Side-chain swaps in a minibinder against a chalcone isomerase domain protein

The target was a bacterial chalcone isomerase domain-containing protein, possibly a single domain of a longer chain. Its binding site combined strands, loops and a helical face, with hydrophobic side chains bordered by mostly basic ones.

Target sequence: MIDRRQLVLAAAAGLLLARPAVAQMTIAGQTFPATMKVGNAELVLNGVGTRSVAWLDGYAAALYLSKRANTPDQVVATPGAKRLQLRMLQTAPAKEFVKAIDKGFRRNTPAAQQPALAQRQAALDAQVMAAKQVKKGDVVNLDYLPGRGLVFSMNGKPGGADLPGEDLYAAVLRIFLGDRPVDERLKAGLLGQPKS

Starting minibinder, 78 residues: MTEEEEEAVLERIYRKSKRLFLAGPFIFGPAADEAASKYVRMMNAAPSVEEVQRIFDEMEPEMKELIRKNGVDLEEFQ

Predicted starting complex, target first:
Amino acid sequence: MIDRRQLVLAAAAGLLLARPAVAQMTIAGQTFPATMKVGNAELVLNGVGTRSVAWLDGYAAALYLSKRANTPDQVVATPGAKRLQLRMLQTAPAKEFVKAIDKGFRRNTPAAQQPALAQRQAALDAQVMAAKQVKKGDVVNLDYLPGRGLVFSMNGKPGGADLPGEDLYAAVLRIFLGDRPVDERLKAGLLGQPKS
Amino acid sequence: MTEEEEEAVLERIYRKSKRLFLAGPFIFGPAADEAASKYVRMMNAAPSVEEVQRIFDEMEPEMKELIRKNGVDLEEFQ
Repeated sequence: MIDRRQLVLAAAAGLLLARPAVAQMTIAGQTFPATMKVGNAELVLNGVGTRSVAWLDGYAAALYLSKRANTPDQVVATPGAKRLQLRMLQTAPAKEFVKAIDKGFRRNTPAAQQPALAQRQAALDAQVMAAKQVKKGDVVNLDYLPGRGLVFSMNGKPGGADLPGEDLYAAVLRIFLGDRPVDERLKAGLLGQPKS
Repeated sequence: MTEEEEEAVLERIYRKSKRLFLAGPFIFGPAADEAASKYVRMMNAAPSVEEVQRIFDEMEPEMKELIRKNGVDLEEFQ
């Protein structure tokens, strides 16, 4: 009863005081701005989360899109540039991130699609491996740039050549947002879903 | 055991657990995450530092076997 009345009053009066479509968010000591310029596009923060094991936070992550999206399919279908940013909270060998990326591809990419992605996946792996380590404090960006494809960068420096194809970027997103994601809480956070 | 000695034991267990969790469950997804989380809940509920050590001694070989089975070199983790 009270909740229905509050909802109606919010719709008639309070909701016209619009929440910001996007607000900055802080998680695990990391503050992600409400918007971010990626290439020539200004993107909005869609959500944030952590990859964690027990008390150990491995990294914090944020998803930036041209407009808000609430499901994995909506995220993939969102037009324009995209950014998935990982801020490392621990140091680990680059080869272990490659193993995790490869496992995530295998688990979340339909088997029929995997052969078409294999060479580009190996190219991404090589760019990650060139870092030798991903260190605490490193900022990793996995960007989609229209006309260019997947752009991997670390601390603002591209790791190699652009990797073309929307299919490749969708497969990368599914590592985090697919049916068997690396971390269910991270998936929920990146989709902007409330904790509950 | 003195308070200082107990703190040193707990710090060593924390440091070793961090390496094991980063090397093992961090890479291998939610099922490994749950095993690590279960042991941490047990250690947090333990009534003494001696019991925390006993629980860690059970956990460590399980995590090391997971790490080994997946070709991970624990020496490369801090």

At the outset, the binder's first two helices met the target's strand and loop around Arg51, Val53 and Trp55, while its C-terminal loop lay near target Pro93, Lys95 and Glu96. All structures and binding effects described here were computed, and none were measured. Each step made one swap in the reference, meaning the best design up to that point.

Step 1. F26R gave a large predicted loss, and the starting design remained the reference. At the end of the binder's first helix, Phe26 had nestled among target Arg51, Val53, Gly58, Tyr59 and Phe97, with its backbone hydrogen-bonded to Arg51. With arginine there, the binder could not be placed reliably. A largely hydrophobic pocket with an arginine already at its rim was probably a poor home for another positive charge.

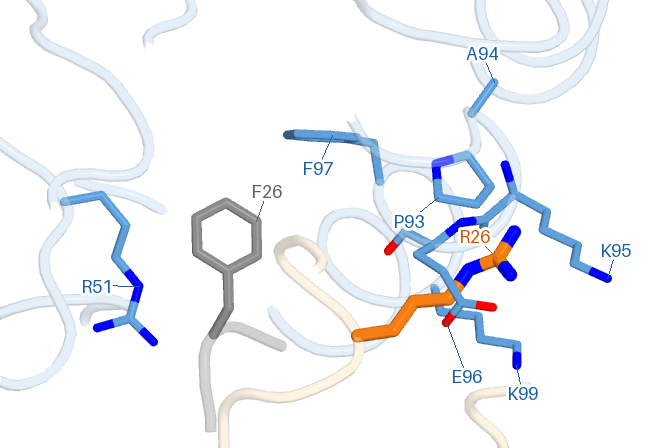
F26R laid onto the earlier pose, with the old side chain gray, the new one orange and target residues, including Arg51, Glu96 and Phe97, blue. Only one of the repeated predictions is pictured each time, with dashes for its possible hydrogen bonds; the text goes by what most predictions agree on, which may be fewer bonds.

Step 2. E3P sent computed binding sharply up and was carried forward. Neither glutamate nor proline made a lasting target contact from this spot at the start of the first helix, so contacts did not explain the gain. Removing one charge from a run of binder glutamates may have helped indirectly.

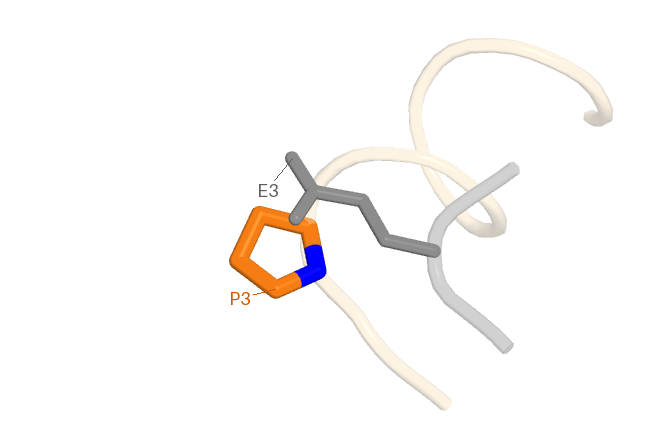
E3P, with no target residue close enough to be drawn.

Step 3. F21M was predicted to destabilize the complex greatly and was dropped. Phe21, on the binder's first helix, had rested against target Val53 and Trp55, whereas methionine only grazed Val53 and Leu56. Being hydrophobic was apparently not enough: a thin, flexible chain could not offer the tryptophan the broad surface of a ring.

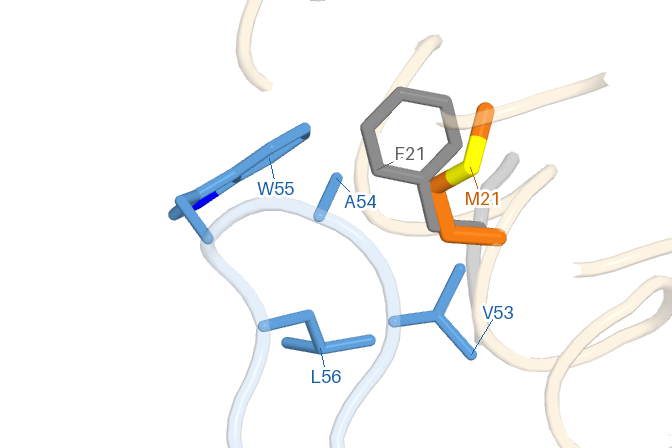
F21M beside target Val53, Ala54, Trp55 and Leu56.

Step 4. F28P brought a predicted gain and joined E3P in the reference. In the loop after the binder's first helix, Phe28 had made a backbone hydrogen bond to target Lys103; proline instead lay against Lys103 and Arg107, and the pose shifted. Binder Phe26 gave up its contacts with target Arg51 and Gly58 and picked up Ala92 and Glu96, while the backbone of binder Gly24 now bonded to Arg51. Proline may have stiffened the loop in a useful shape, though its own contacts could not be separated from the wider rearrangement.

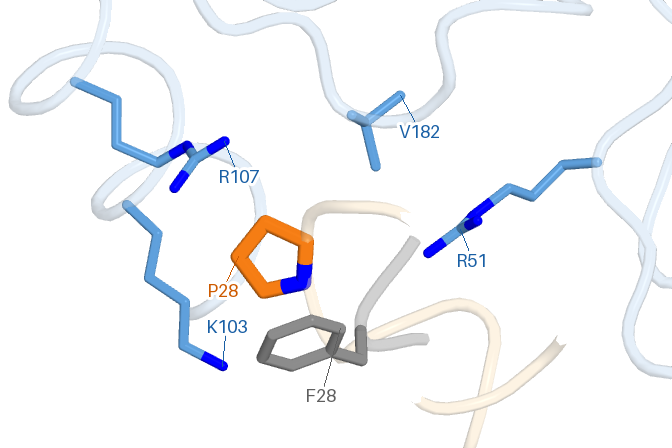
F28P, with the old binder laid onto the new pose, near target Arg51, Lys103, Arg107 and Val182.

Step 5. With A36E, computed binding went far down, so alanine stayed. Ala36, in the binder's second helix, had just brushed target Val53 and Ala54. Glutamate pressed against Val53, but binder Phe21 lost its contact with that valine and binder Lys18 lost target Leu56. The larger, charged side chain probably crowded a nonpolar patch that the first helix was using.

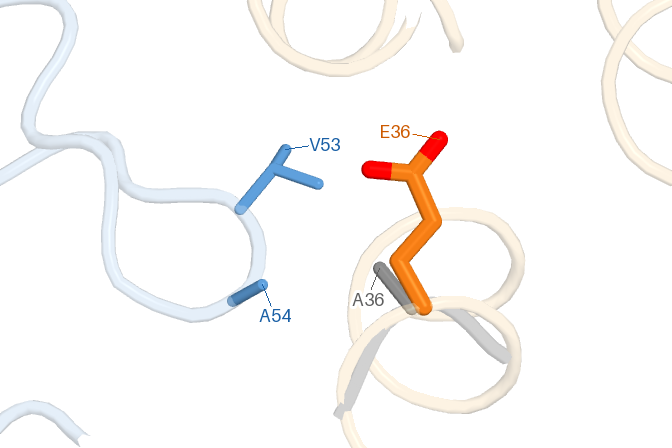
A36E next to target Val53 and Ala54.

Step 6. P3Y left predicted binding about level, and the reference kept proline. Neither residue held a steady contact with the target. That such different side chains fared alike suggested that the earlier gain owed more to removing glutamate than to anything special about proline.

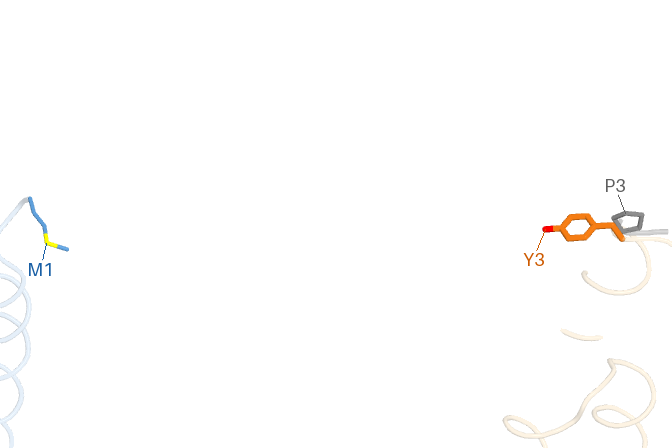
P3Y with target Met1.

Step 7. V72Y produced a predicted loss and was set aside. In the binder's C-terminal loop, Val72 had lightly touched target Glu96, Lys99 and Lys103. Tyrosine packed against all three and hydrogen-bonded to the backbone of target Ala100, a residue that binder Phe26 now also reached. However, Phe26 lost its backbone bond to Lys103, and binder Asp73 lost both its salt bridge to target Lys95 and its backbone bond to Glu96. The new packing seemed not to repay the polar interactions it displaced.

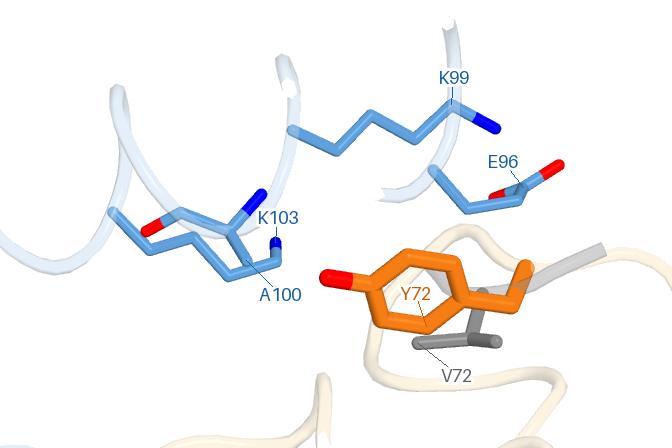
V72Y among target Glu96, Lys99, Ala100 and Lys103.

Step 8. Y14F made no real difference to computed binding and was not kept. Tyr14, on the binder's first helix, had contacted target Leu7 and Trp55, and phenylalanine retained only Trp55. The hydroxyl and the leucine contact therefore looked dispensable.

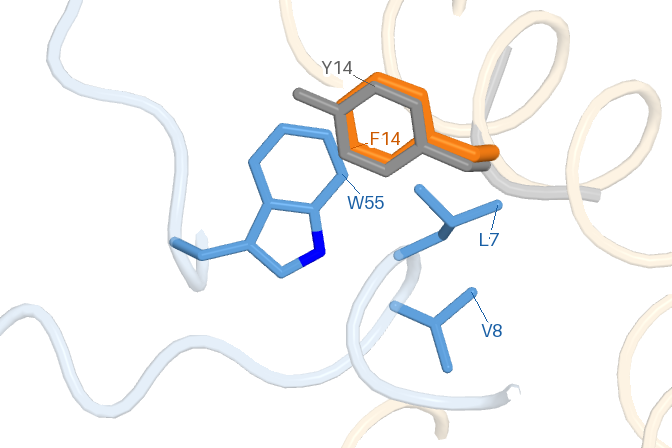
Y14F with target Leu7, Val8 and Trp55.

Step 9. P47D was neutral in the prediction, leaving the reference as it was. This binder loop position had no persistent target contact with either residue, so the added charge had no evident partner.

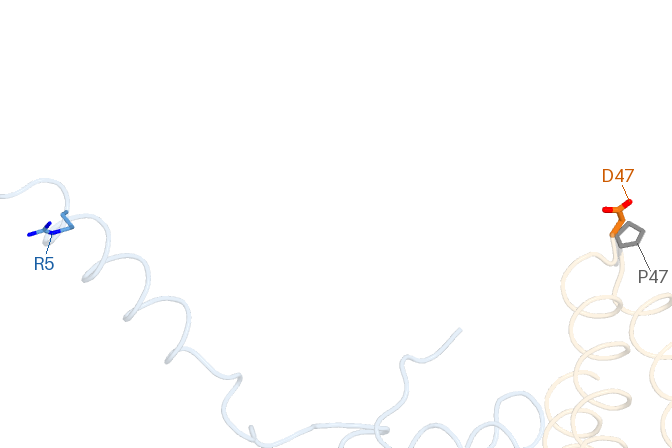
P47D with target Arg5.

Step 10. After N44D, computed binding held steady, and asparagine was retained. Asn44, in the binder's second helix, had leaned on target Leu9, while aspartate made no stable contact. That touch near the target's N-terminus apparently contributed little.

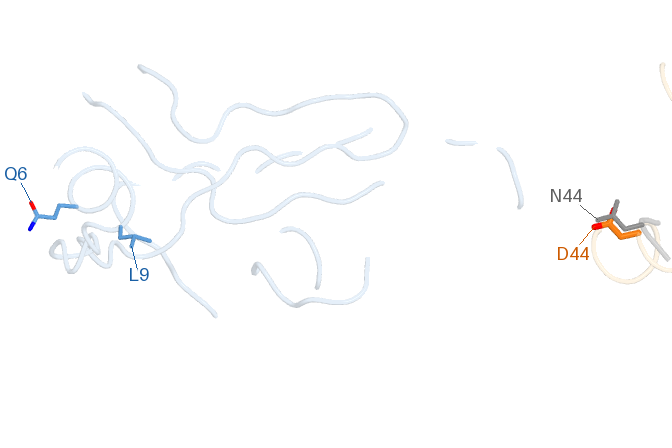
N44D near target Gln6 and Leu9.

Step 11. V72A was predicted to destabilize the complex, so valine stayed. Alanine skimmed target Glu96, Lys99 and Lys103 just as valine had, and binder Ala32 gained a contact with target Val53, but the salt bridge from binder Asp73 to target Lys95 disappeared. Both a larger and a smaller residue had now broken that bridge, suggesting that valine's size helped position the loop for it.

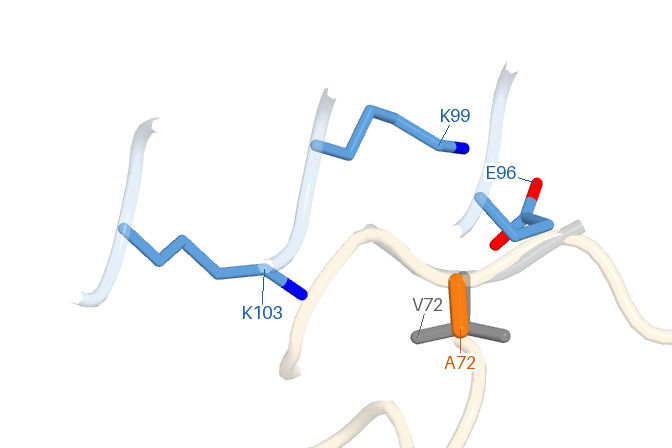
V72A facing target Glu96, Lys99 and Lys103.

Step 12. K18R gave neither a predicted gain nor a loss and was not adopted. Lys18, on the binder's first helix, had lain along target Trp55 and Leu56. Arginine kept the tryptophan contact and exchanged the leucine for a hydrogen bond to target Gln90, seemingly an even trade between two long, basic side chains.

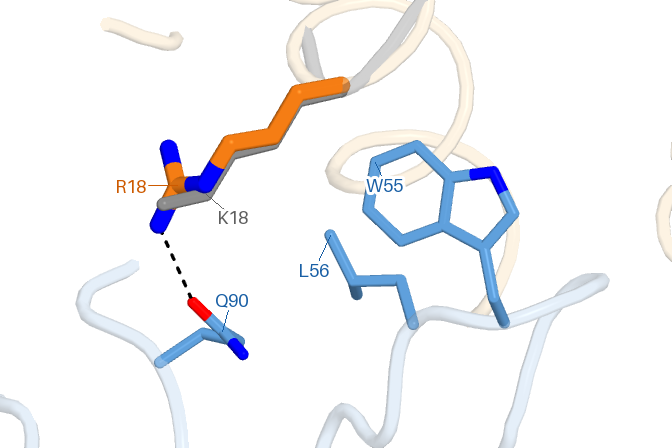
K18R beside target Trp55, Leu56 and Gln90.

Step 13. E7D left computed binding essentially unchanged, and the reference stood. Glu7, early in the binder's first helix, had only just reached target Arg4, and the shorter aspartate had no steady partner. The backbone bond from binder Gly24 to target Arg51 also vanished, at no apparent cost.

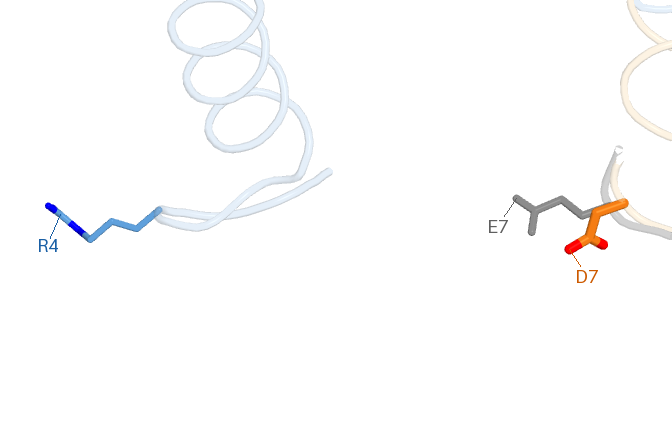
E7D with target Arg4.

Step 14. With E11Q, predicted binding stayed about the same, and glutamate was kept. Glu11, on the same binder helix, had packed against target Leu7, whereas glutamine made no lasting contact. Again, the target's N-terminal segment seemed to offer little.

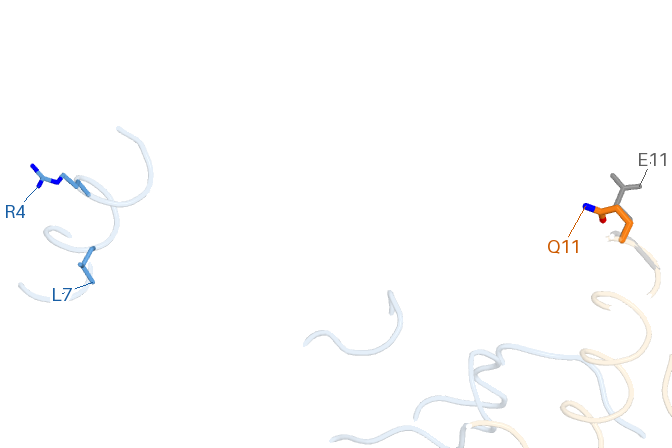
E11Q near target Arg4 and Leu7.

Step 15. E76S had no appreciable effect on computed binding and was not carried forward. In the binder's C-terminal loop, Glu76 had contacted target Pro93 and Lys95, forming a salt bridge with the latter; serine kept only Pro93. Binder Asp73 now packed against Lys95, though close to the like charge of target Glu96, and binder Phe77 reached target Ala92. Binder Gly24 again lost its bond to target Arg51. The neighbours' new contacts may have offset the losses.

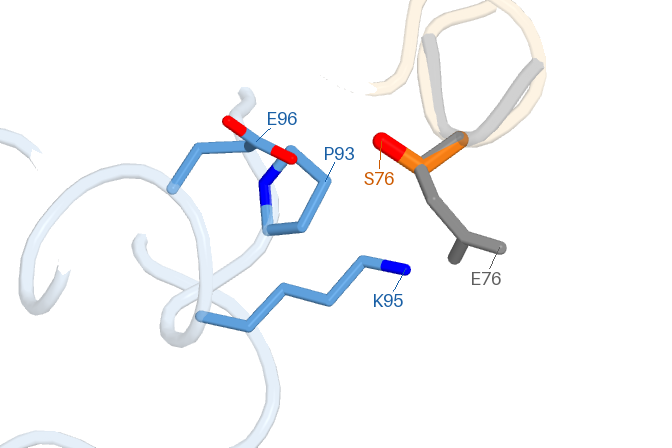
E76S beside target Pro93, Lys95 and Glu96.

Step 16. P25L was predicted to stabilize the complex and entered the reference. Near the end of the binder's first helix, Pro25 had touched target Arg51 and Val53 and made a backbone hydrogen bond to Arg51. Leucine preserved all of this and extended to target Ser52 and Gly58. Its longer nonpolar side chain probably covered the strand surface more fully.

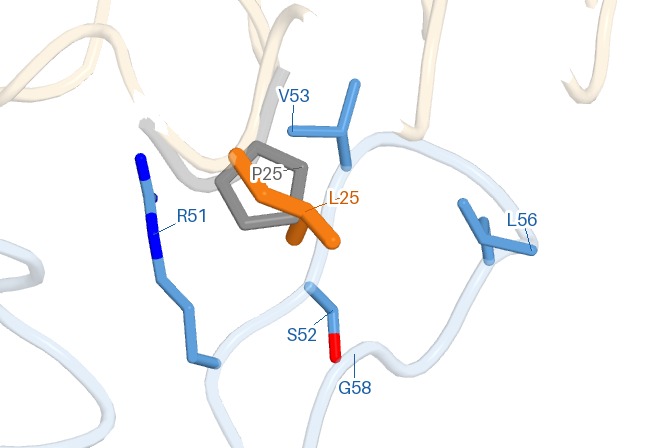
P25L with target Arg51, Ser52, Val53, Leu56 and Gly58.

The best design overall carried E3P/P25L/F28P. It showed a large predicted gain over the start, and its interface was modelled with confidence.

Final sequence: MTPEEEEAVLERIYRKSKRLFLAGLFIPGPAADEAASKYVRMMNAAPSVEEVQRIFDEMEPEMKELIRKNGVDLEEFQ

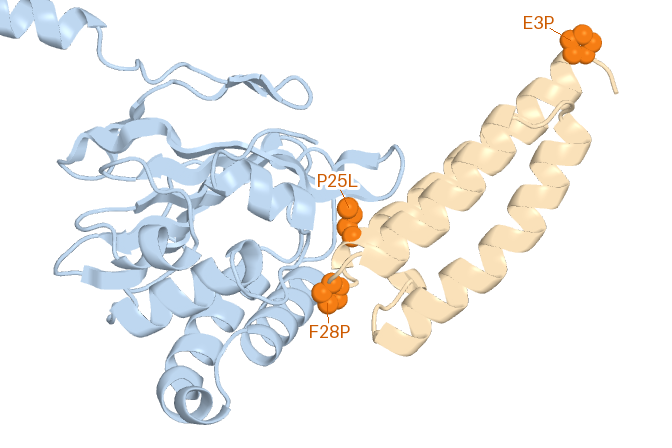
The whole final complex, with the target pale blue, the binder pale orange and the E3P/P25L/F28P side chains as orange spheres.

Taken together, the predictions favored a hydrophobic face on the binder's first helix: an aromatic ring at 21 against target Val53 and Trp55, leucine at 25 across the strands, and phenylalanine at 26 beside target Phe97. They also favored proline at binder position 28, against target Lys103 and Arg107, and a medium-sized valine at 72, with binder Asp73 paired to target Lys95. Either tested ring served at binder position 14, and either basic residue at 18. At position 3, proline or tyrosine was preferable to glutamate, for reasons the contacts did not reveal.

Contacts with the target's N-terminal segment counted for little. The changes to avoid, by these predictions, were a positive charge at binder position 26, a flexible chain in place of the ring at 21, a bulky acid at 36, and a much larger or smaller side chain at 72.